A histidine sits partway along one helix of a small DUF3263 domain-containing protein from Gordonia, with acidic residues on the turns around it. Its ring can both stack and hydrogen bond, making it a distinctive landmark for a 119-residue nanobody.

Target sequence: MTVHQLRPNNERRNLPADNQTTPLDFLAQWYRHGGGSDQEIFETFGITSREYFSHILETLDDEHSDFSVATVAAIRSVARRRLWLAS

Starting nanobody: QVQLVESGGGLVQPGGSLRLSCAASGSGILVIDMGWYRQAPGEQRESVASMDNFGTTDYADSVKGRFTISRDNAKNTVALQMNSLKPEDTAVYYCHAGLFRGSRRYNYWGQGTQVTVSS

Structure prediction before any mutation:
């Protein structure tokens, strides 16, 4: 369920835009390509890849998702690989 | 459980300064945006200042040049340096954080801290 682009820049900004993609939806788009570059992650969320993939693993541990079991397993595998490489 | 803890409010004379601080804590959170709102008795809550992970700030017109927001993203903290305080700045100030907890987006608010500017 990918949200739309970021909020227009002339609006008074107090919260992330409702159309901002979630961390999990971003990885669902990119997991077949290795999870997105460090630059793409920073440009999307303003955080390091280590922070991002740690959040993904915590999310998968704490929640059920609407993705298939196979997709969740693939996403988890990518997140673990990327986190280990960023260590 | 996410908690926002504010500190730094108090009573100050006009022209004085105060520094508010707030820390967001909780397991599994990814903080995106932090800021400050205020509400005076009988008034609507208004945005005072905010800052996102990119360092982009937004200030209410009434506080520009007097208030400065800062964050320490490693500690999930936000501070508001309030200089040249005026009686109209008297309000309860609320810390706010926009964050992901798991796959969901949440807005959390602190309990508020009173700022009173009076001679």
């Amino acid at each position: 369920m990918t949200v739309h682009q970021l909020r227009p820049n002339n609006e008074r900004r107090n919260l992330p835009a409702d159309n901002q993609t979630t961390p999990l939806d971003f990885l669902a788009q990119w997991y077949r390509h290795g999870g997105g570059s460090d630059q793409e992650i920073f440009e999307t969320f303003g955080i390091t890849s280590r922070e991002y993939f740690s959040h993904i693993l915590e999310t998968l541990d704490d929640e059920h998702s609407d993705f298939s079991v196979a997709t969740v397993a693939a996403i988890r595998s990518v997140a673990r690989r990327r986190l280990w490489l960023a260590s | 459980q996410v908690q926002l803890v504010e500190s730094g409010g108090g009573l100050v004379q006009p022209g004085g300064s105060l520094r508010l601080s707030c820390a967001a804590s909780g397991s599994g959170i990814l903080v995106i945006d932090m800021g400050w709102y205020r509400q005076a008795p009988g008034e609507q809550r208004e945005s005072v200042a905010s800052m996102d992970n990119f360092g982009t700030t937004d200030y209410a017109d009434s506080v520009k040049g007097r208030f400065t927001i800062s964050r320490d993203n490693a500690k999930n903290t936000v501070a508001l340096q309030m200089n040249s305080l005026k009686p109209e700045d008297t309000a309860v100030y609320y810390c706010h954080a926009g964050l992901f907890r798991g796959s969901r987006r949440y807005n959390y608010w602190g309990q508020g801290t009173q700022v009173t500017v009076s001679s």

The structures and effects described here are unverified predictions from a structural model, not measurements. Numbering runs sequentially along each chain, without an antibody scheme. A script chose the substitutions, always in the nanobody, and each step was compared with the incumbent, the best design so far. The model could not confidently place the starting design on the target.

## Step 1: L30N and F54Q

Leu30 in CDR1 and Phe54 in CDR2, neither with reliable contacts, became polar amides. Per the model, this probably lowered affinity, and the pair was dropped. The nanobody still had no settled position, so contacts could not explain the loss.

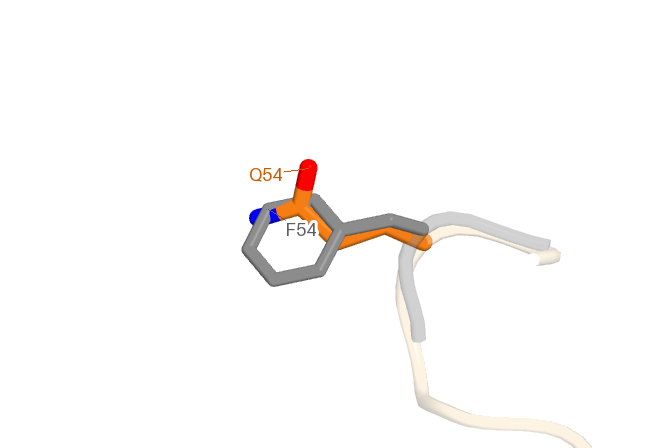
F54Q, with the old binder laid onto the new pose (old side chain gray, new orange, target residues blue, though none is near enough to draw here). Each close-up shows one of several predicted models, with close polar atoms joined by dashes; only those that persist from model to model count as bonds in the text.

## Step 2: D33V

CDR1's Asp33, also without known partners, traded its charge for a small hydrophobic branch. The predicted interface was plausibly about as stable as before. Placement remained uncertain, and the starting design stayed the incumbent.

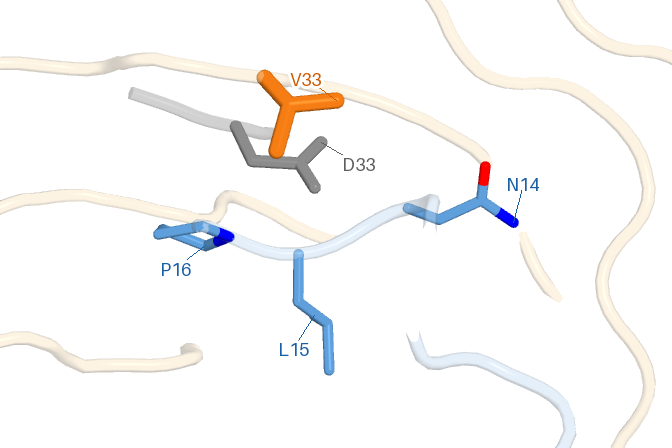
D33V with target Asn14, Leu15 and Pro16.

## Step 3: L30F, D33S and H96N

This step enlarged Leu30, neutralized Asp33 and replaced His96 in CDR3, all still without assignable contacts. Looser binding was predicted, and the trio was discarded. No trustworthy complex emerged to show why.

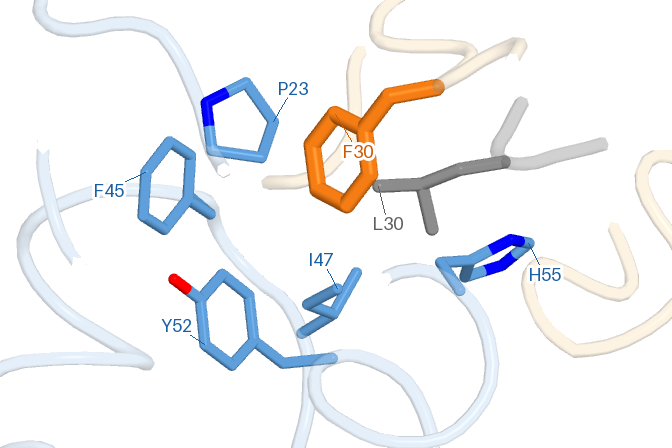
L30F with target Pro23, Phe45, Ile47, Tyr52 and His55.

## Step 4: G28A, I32L and G98D

In the still unplaced nanobody, CDR1's Gly28 gained a methyl group, Ile32 became its isomer leucine, and CDR3's Gly98 gained an acid. Per the model, affinity probably rose greatly, and this became the incumbent.

A defined complex appeared. Ala28 rested against target Glu58 and hydrogen bonded through its backbone to His55 and Glu58. Leu32 grazed target Phe45, and Asp98 formed a salt bridge with target Arg12. Replacing flexible glycines may also have steadied the loops, though this step alone could not divide the credit.

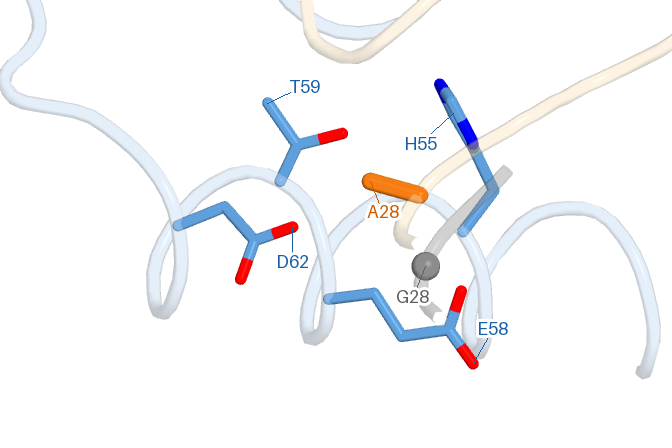
G28A with target His55, Glu58, Thr59 and Asp62.

## Step 5: D98S and Y106L

In CDR3, Asp98 paired with target Arg12, while Tyr106 had no lasting partner. With serine and leucine in their places, the predicted interface was far less stable, and neither was kept. The docking became unreliable, perhaps because serine could not replace the charge, although Tyr106 may also have supported the loop.

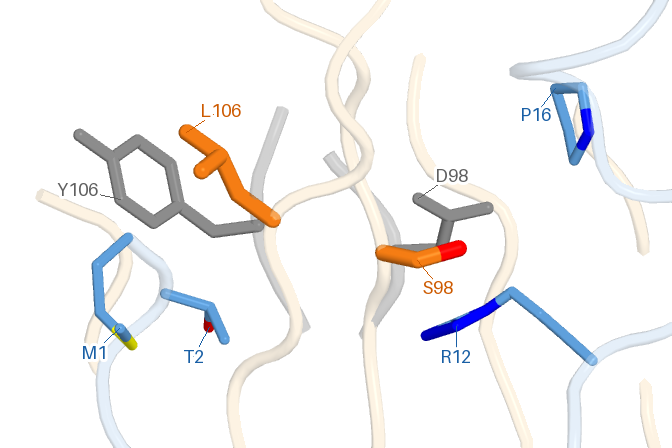
D98S and Y106L laid onto the earlier pose, with target Met1, Thr2, Arg12 and Pro16.

## Step 6: N53L

CDR2's Asn53 hydrogen bonded to the backbone of target Phe45 and lay against Gly46. Introducing leucine gave much looser predicted binding, so asparagine stayed. The model no longer settled on a complex. Leucine is similar in size but has no polar side-chain atoms, suggesting that the hydrogen bond mattered.

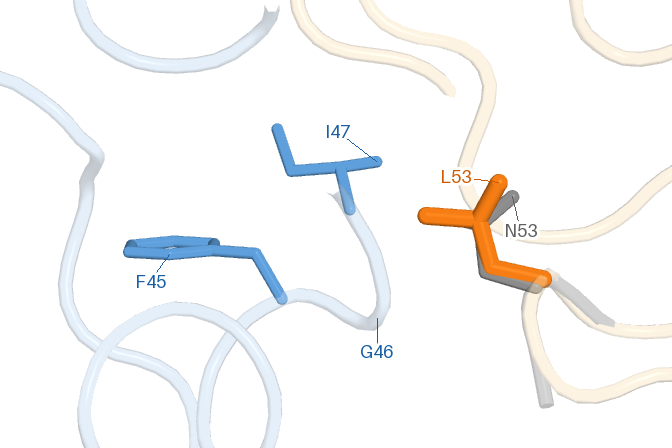
N53L laid onto the earlier pose, with target Phe45, Gly46 and Ile47.

## Step 7: D58W and S103V

The nanobody's Asp58, in CDR2, had no persistent contact, whereas CDR3's Ser103 bonded to target Glu63 through both backbone and side chain. Per the model, tryptophan and valine here probably cut affinity sharply, and both were rejected. Placement became uncertain. Valine lacks the hydroxyl that suits a carboxylate, but tryptophan's bulk could also have been responsible.

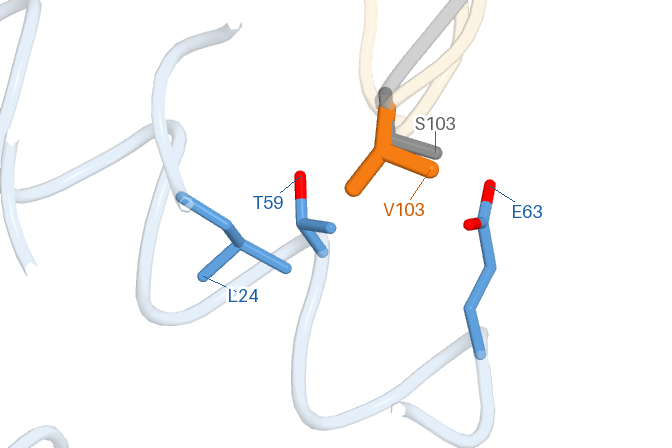
S103V with target Leu24, Thr59 and Glu63.

## Step 8: R101H, G102K and R105I

In CDR3, Arg101 formed a salt bridge with target Asp62, Gly102's backbone bonded to His55, and Arg105 brushed Ala17 and Gln20. With all three replaced, the modelled interface was far less stable, and the incumbent stood. No dependable arrangement remained. Losing the charge pair or crowding the glycine's position could each explain that.

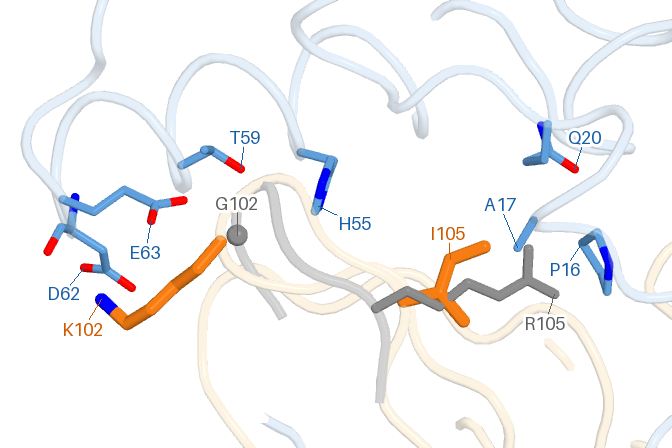
R105I and G102K laid onto the earlier pose, with target residues including Ala17, Gln20, His55 and Asp62.

## Step 9: D98Y

Asp98, the partner of target Arg12, became tyrosine. Predicted binding loosened, and aspartate was retained.

The nanobody shifted. Tyr98 leaned on target Leu15 and Pro16 and hydrogen bonded to Asp18. The nanobody's Leu32, Asp33 and Arg105 also gained contacts along that loop, but Arg101 lost its bridge to target Asp62. The new contacts apparently did not repay the lost charge pairing.

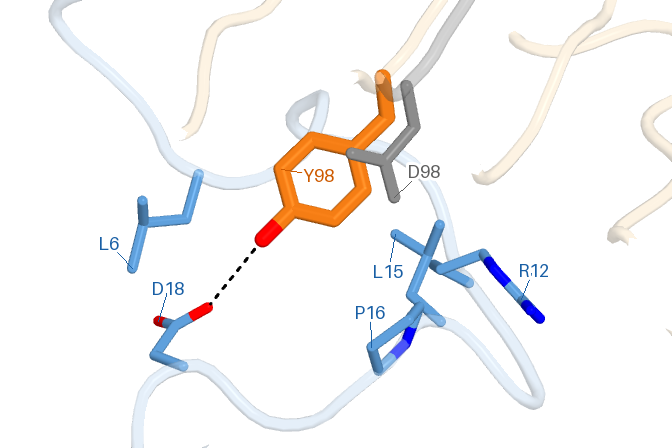
D98Y with target Arg12, Leu15, Pro16 and Asp18.

## Step 10: D98M and G102H

Methionine replaced Asp98, which bridged to target Arg12, and histidine replaced Gly102, whose backbone bonded to target His55. Per the model, affinity probably fell steeply, and the pair was abandoned. The complex became ill-defined, with the missing charge and the added bulk both possible causes.

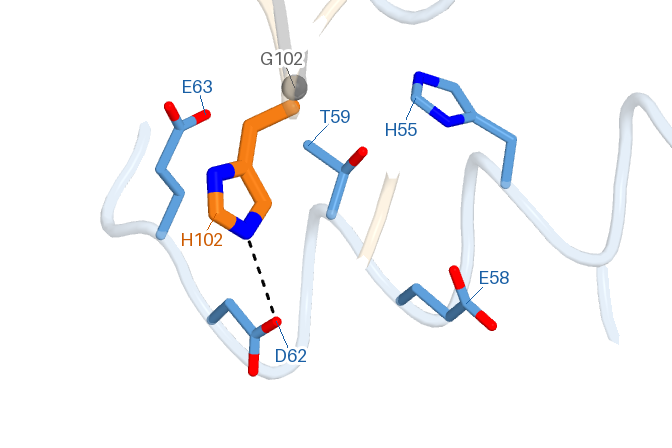
G102H with target His55, Glu58, Thr59, Asp62 and Glu63.

## Step 11: N53P and R101E

Asn53, bonded to the backbone of target Phe45, became proline, and Arg101, paired with target Asp62, reversed its charge. The predicted interface was much less stable, so the incumbent held. The model could not position this variant. Proline cannot donate a hydrogen bond, and glutamate would likely repel Asp62, so either could have sufficed.

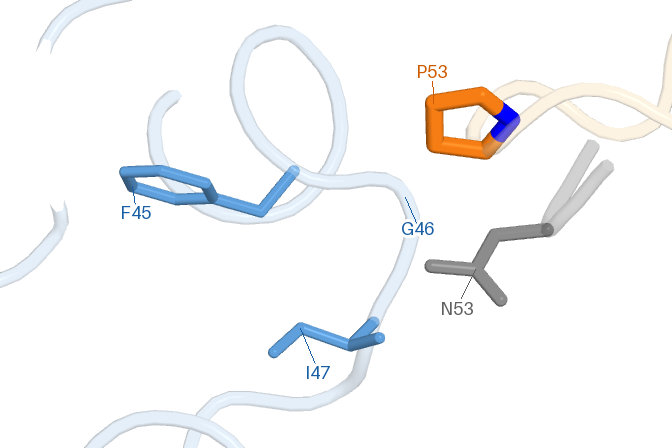
N53P with target Phe45, Gly46 and Ile47.

## Step 12: D98G

Asp98, still paired with target Arg12, reverted to glycine while Ala28 and Leu32 remained. Much looser binding was predicted, and the reversion was rejected.

Gly98 held no steady contact, the nanobody moved, and Arg101 again lost target Asp62. This isolated Asp98 as important to the incumbent. Its salt bridge may have helped orient CDR3, and glycine, unlike tyrosine, offered nothing in exchange.

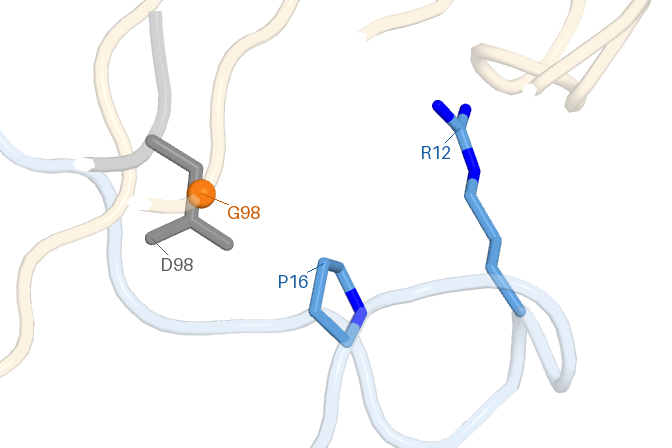
D98G with target Arg12 and Pro16.

## Step 13: D98E, G102R and S103R

This step lengthened Asp98 and put arginines at Gly102 and Ser103, residues that engaged target Arg12, His55 and Glu63, respectively. Per the model, affinity probably dropped a long way, and nothing was kept. Despite seemingly complementary charges, no convincing complex formed, perhaps because the longer side chains did not fit.

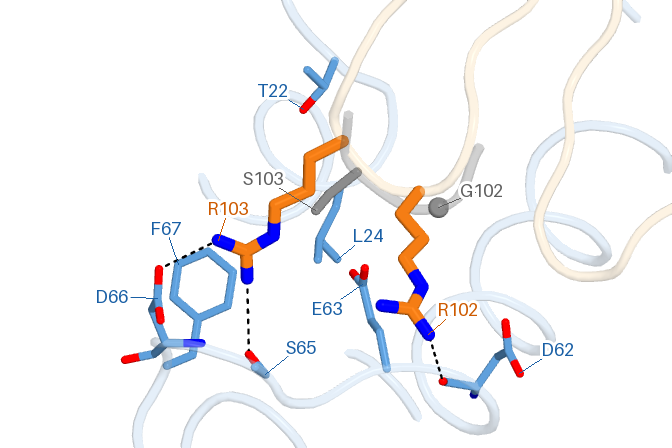
S103R and G102R with target residues including Leu24, Asp62, Glu63 and Asp66.

## Step 14: S27T and F100I

CDR1's Ser27 hydrogen bonded to target Asp62, and CDR3's Phe100 lay across Gln20, Thr22 and Pro23. With threonine and isoleucine, the computed interface was far less stable, and both were dropped. The docking lost definition. Flat rings pack well against proline, which isoleucine may have failed to mimic, though threonine's extra methyl could also have interfered.

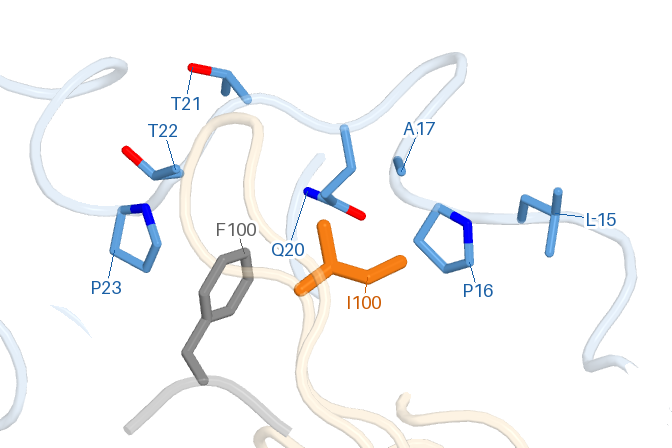
F100I laid onto the earlier pose, with target residues including Gln20, Thr22 and Pro23.

## Step 15: S27Y, L30T and R105V

Ser27 bonded to target Asp62, Leu30 nestled against Pro23, Ile47 and His55, and Arg105 skimmed Ala17 and Gln20. Replacing all three gave much looser predicted binding, leaving the incumbent in place. The model found no firm placement. Threonine may have underfilled leucine's largely hydrophobic patch, but its effect was not isolated.

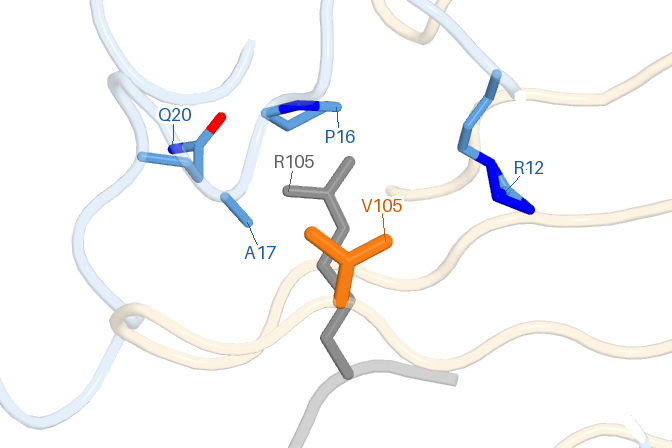
R105V laid onto the earlier pose, with target Arg12, Pro16, Ala17 and Gln20.

## Step 16: D33V and T56N

Neither Asp33 in CDR1 nor Thr56 in CDR2 touched the target consistently. Per the model, valine and asparagine here probably boosted affinity, and the variant became the incumbent.

The nanobody shifted, bringing Val33 and Leu32 against target Pro16 and Asn56 against Asn14. Arg105 gained a hydrogen bond to the backbone of target Ala17. Valine plausibly suited the nonpolar proline better than aspartate did. D33V alone had changed little in step 2, but that design lacked a defined complex, so the credit here could not be separated.

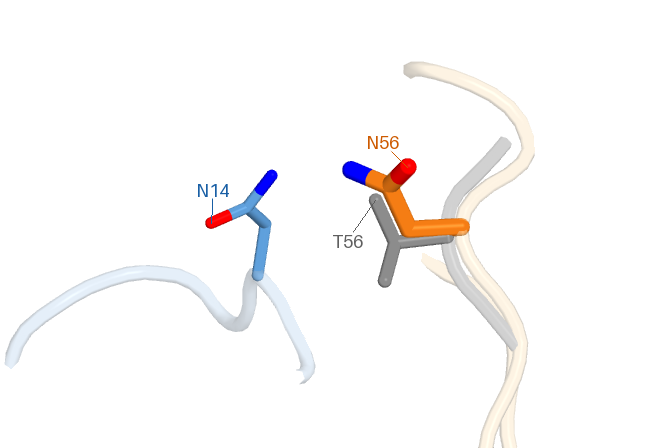
T56N with target Asn14, the old binder laid onto the new pose.

## Step 17: A28L and D58R

Ala28 sat against target Glu58 and bonded to it and His55, while the nanobody's Asp58 just reached target Arg13. With leucine and arginine, the predicted interface was less stable, and neither was adopted.

Leu28 touched target Glu58 and Asp62 but kept only the backbone bond to His55, and Arg58 lay against target Asn14. The nanobody moved, and Leu30 left target Pro23. Bulk at position 28 or a positive charge near Arg13 may have displaced it.

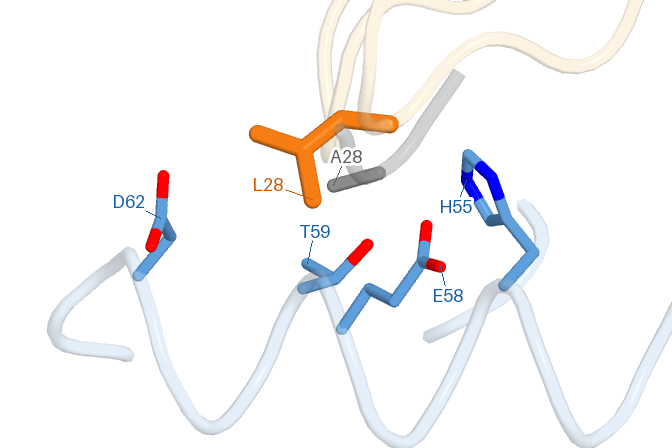
A28L with target His55, Glu58, Thr59 and Asp62.

## Step 18: F54Y

CDR2's Phe54 rested on target Phe42, Glu43 and Gly46, at the end of a helix. Adding a hydroxyl gave tighter predicted binding, and this became the incumbent.

With a shift in position, Tyr54 preserved that packing and added hydrogen bonds to the backbone of the same residues. Helix ends expose backbone groups that lack partners, which likely suited a ring with a polar tip.

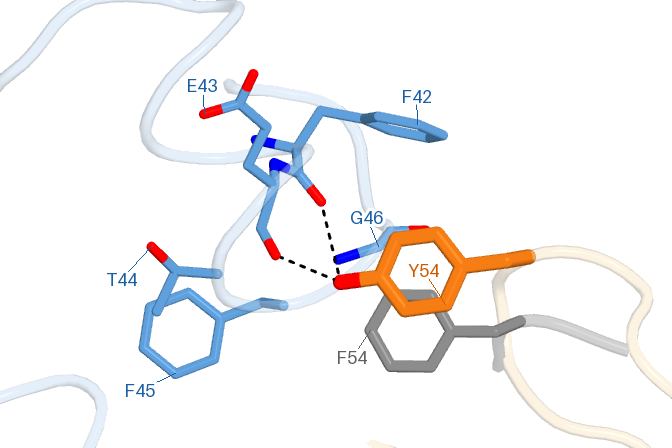
F54Y with target Phe42, Glu43, Thr44, Phe45 and Gly46.

## Step 19: A28L and G102Y

Ala28 and Gly102 both bonded to target His55 through their backbones, with Ala28 also engaging Glu58. Per the model, enlarging both probably lowered affinity greatly, and the pair was rejected.

Leu28 touched target Glu58 and Asp62 but lost its backbone bonds. Tyr102 kept its bond and leaned on target Thr59 and Asp62, while Phe100 reached target Phe45 and Ser103 reached Leu24. However, Ser27 lost target Asp62, Leu30 lost Pro23, and Ser103 lost its side-chain bond to Glu63. The extra bulk seemingly pried apart a close fit.

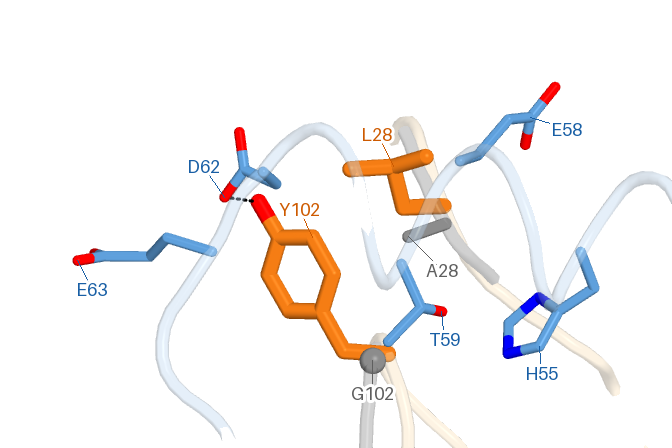
G102Y and A28L with target His55, Glu58, Thr59, Asp62 and Glu63.

## What this target wants

The best design came from step 18 and carried G28A, I32L, D33V, F54Y, T56N and G98D. Its interface was confidently modelled, and its predicted binding was far better than the start's.

Final nanobody: QVQLVESGGGLVQPGGSLRLSCAASGSAILVLVMGWYRQAPGEQRESVASMDNYGNTDYADSVKGRFTISRDNAKNTVALQMNSLKPEDTAVYYCHADLFRGSRRYNYWGQGTQVTVSS

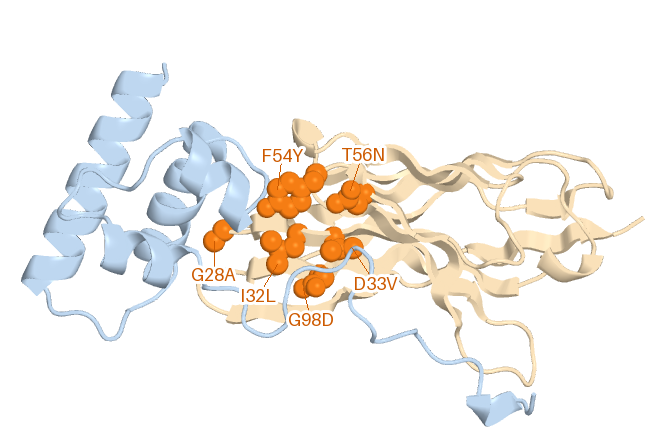
The final complex, with the target pale blue, the binder pale orange and side chains that differ from the start as orange spheres.

Along the target's His55 helix, the predictions favored small residues that hydrogen bond: Ser27 to Asp62, Ser103 to Glu63, and the backbones of Ala28 and Gly102 to His55. Around the target's prolines they favored hydrophobic side chains, with Leu30 and Phe100 on Pro23 and Leu32 and Val33 on Pro16. At the target's Phe42 to Gly46 stretch, they favored Asn53 and Tyr54, whose polar groups could reach the backbone.

They also favored acids near the target's arginine-bearing loop. The nanobody's Asp58 ended up paired with Arg13. Asp98 was important when tested, although neither its salt bridge nor Arg101's featured in the final interface.

The predictions argued against removing the amide at position 53 or the aspartate at 98. Bulk at 27, 28, 102 or 103 also fared poorly, though it was only tried alongside other substitutions. New contacts did not help predicted binding when they came at the cost of established salt bridges and hydrogen bonds.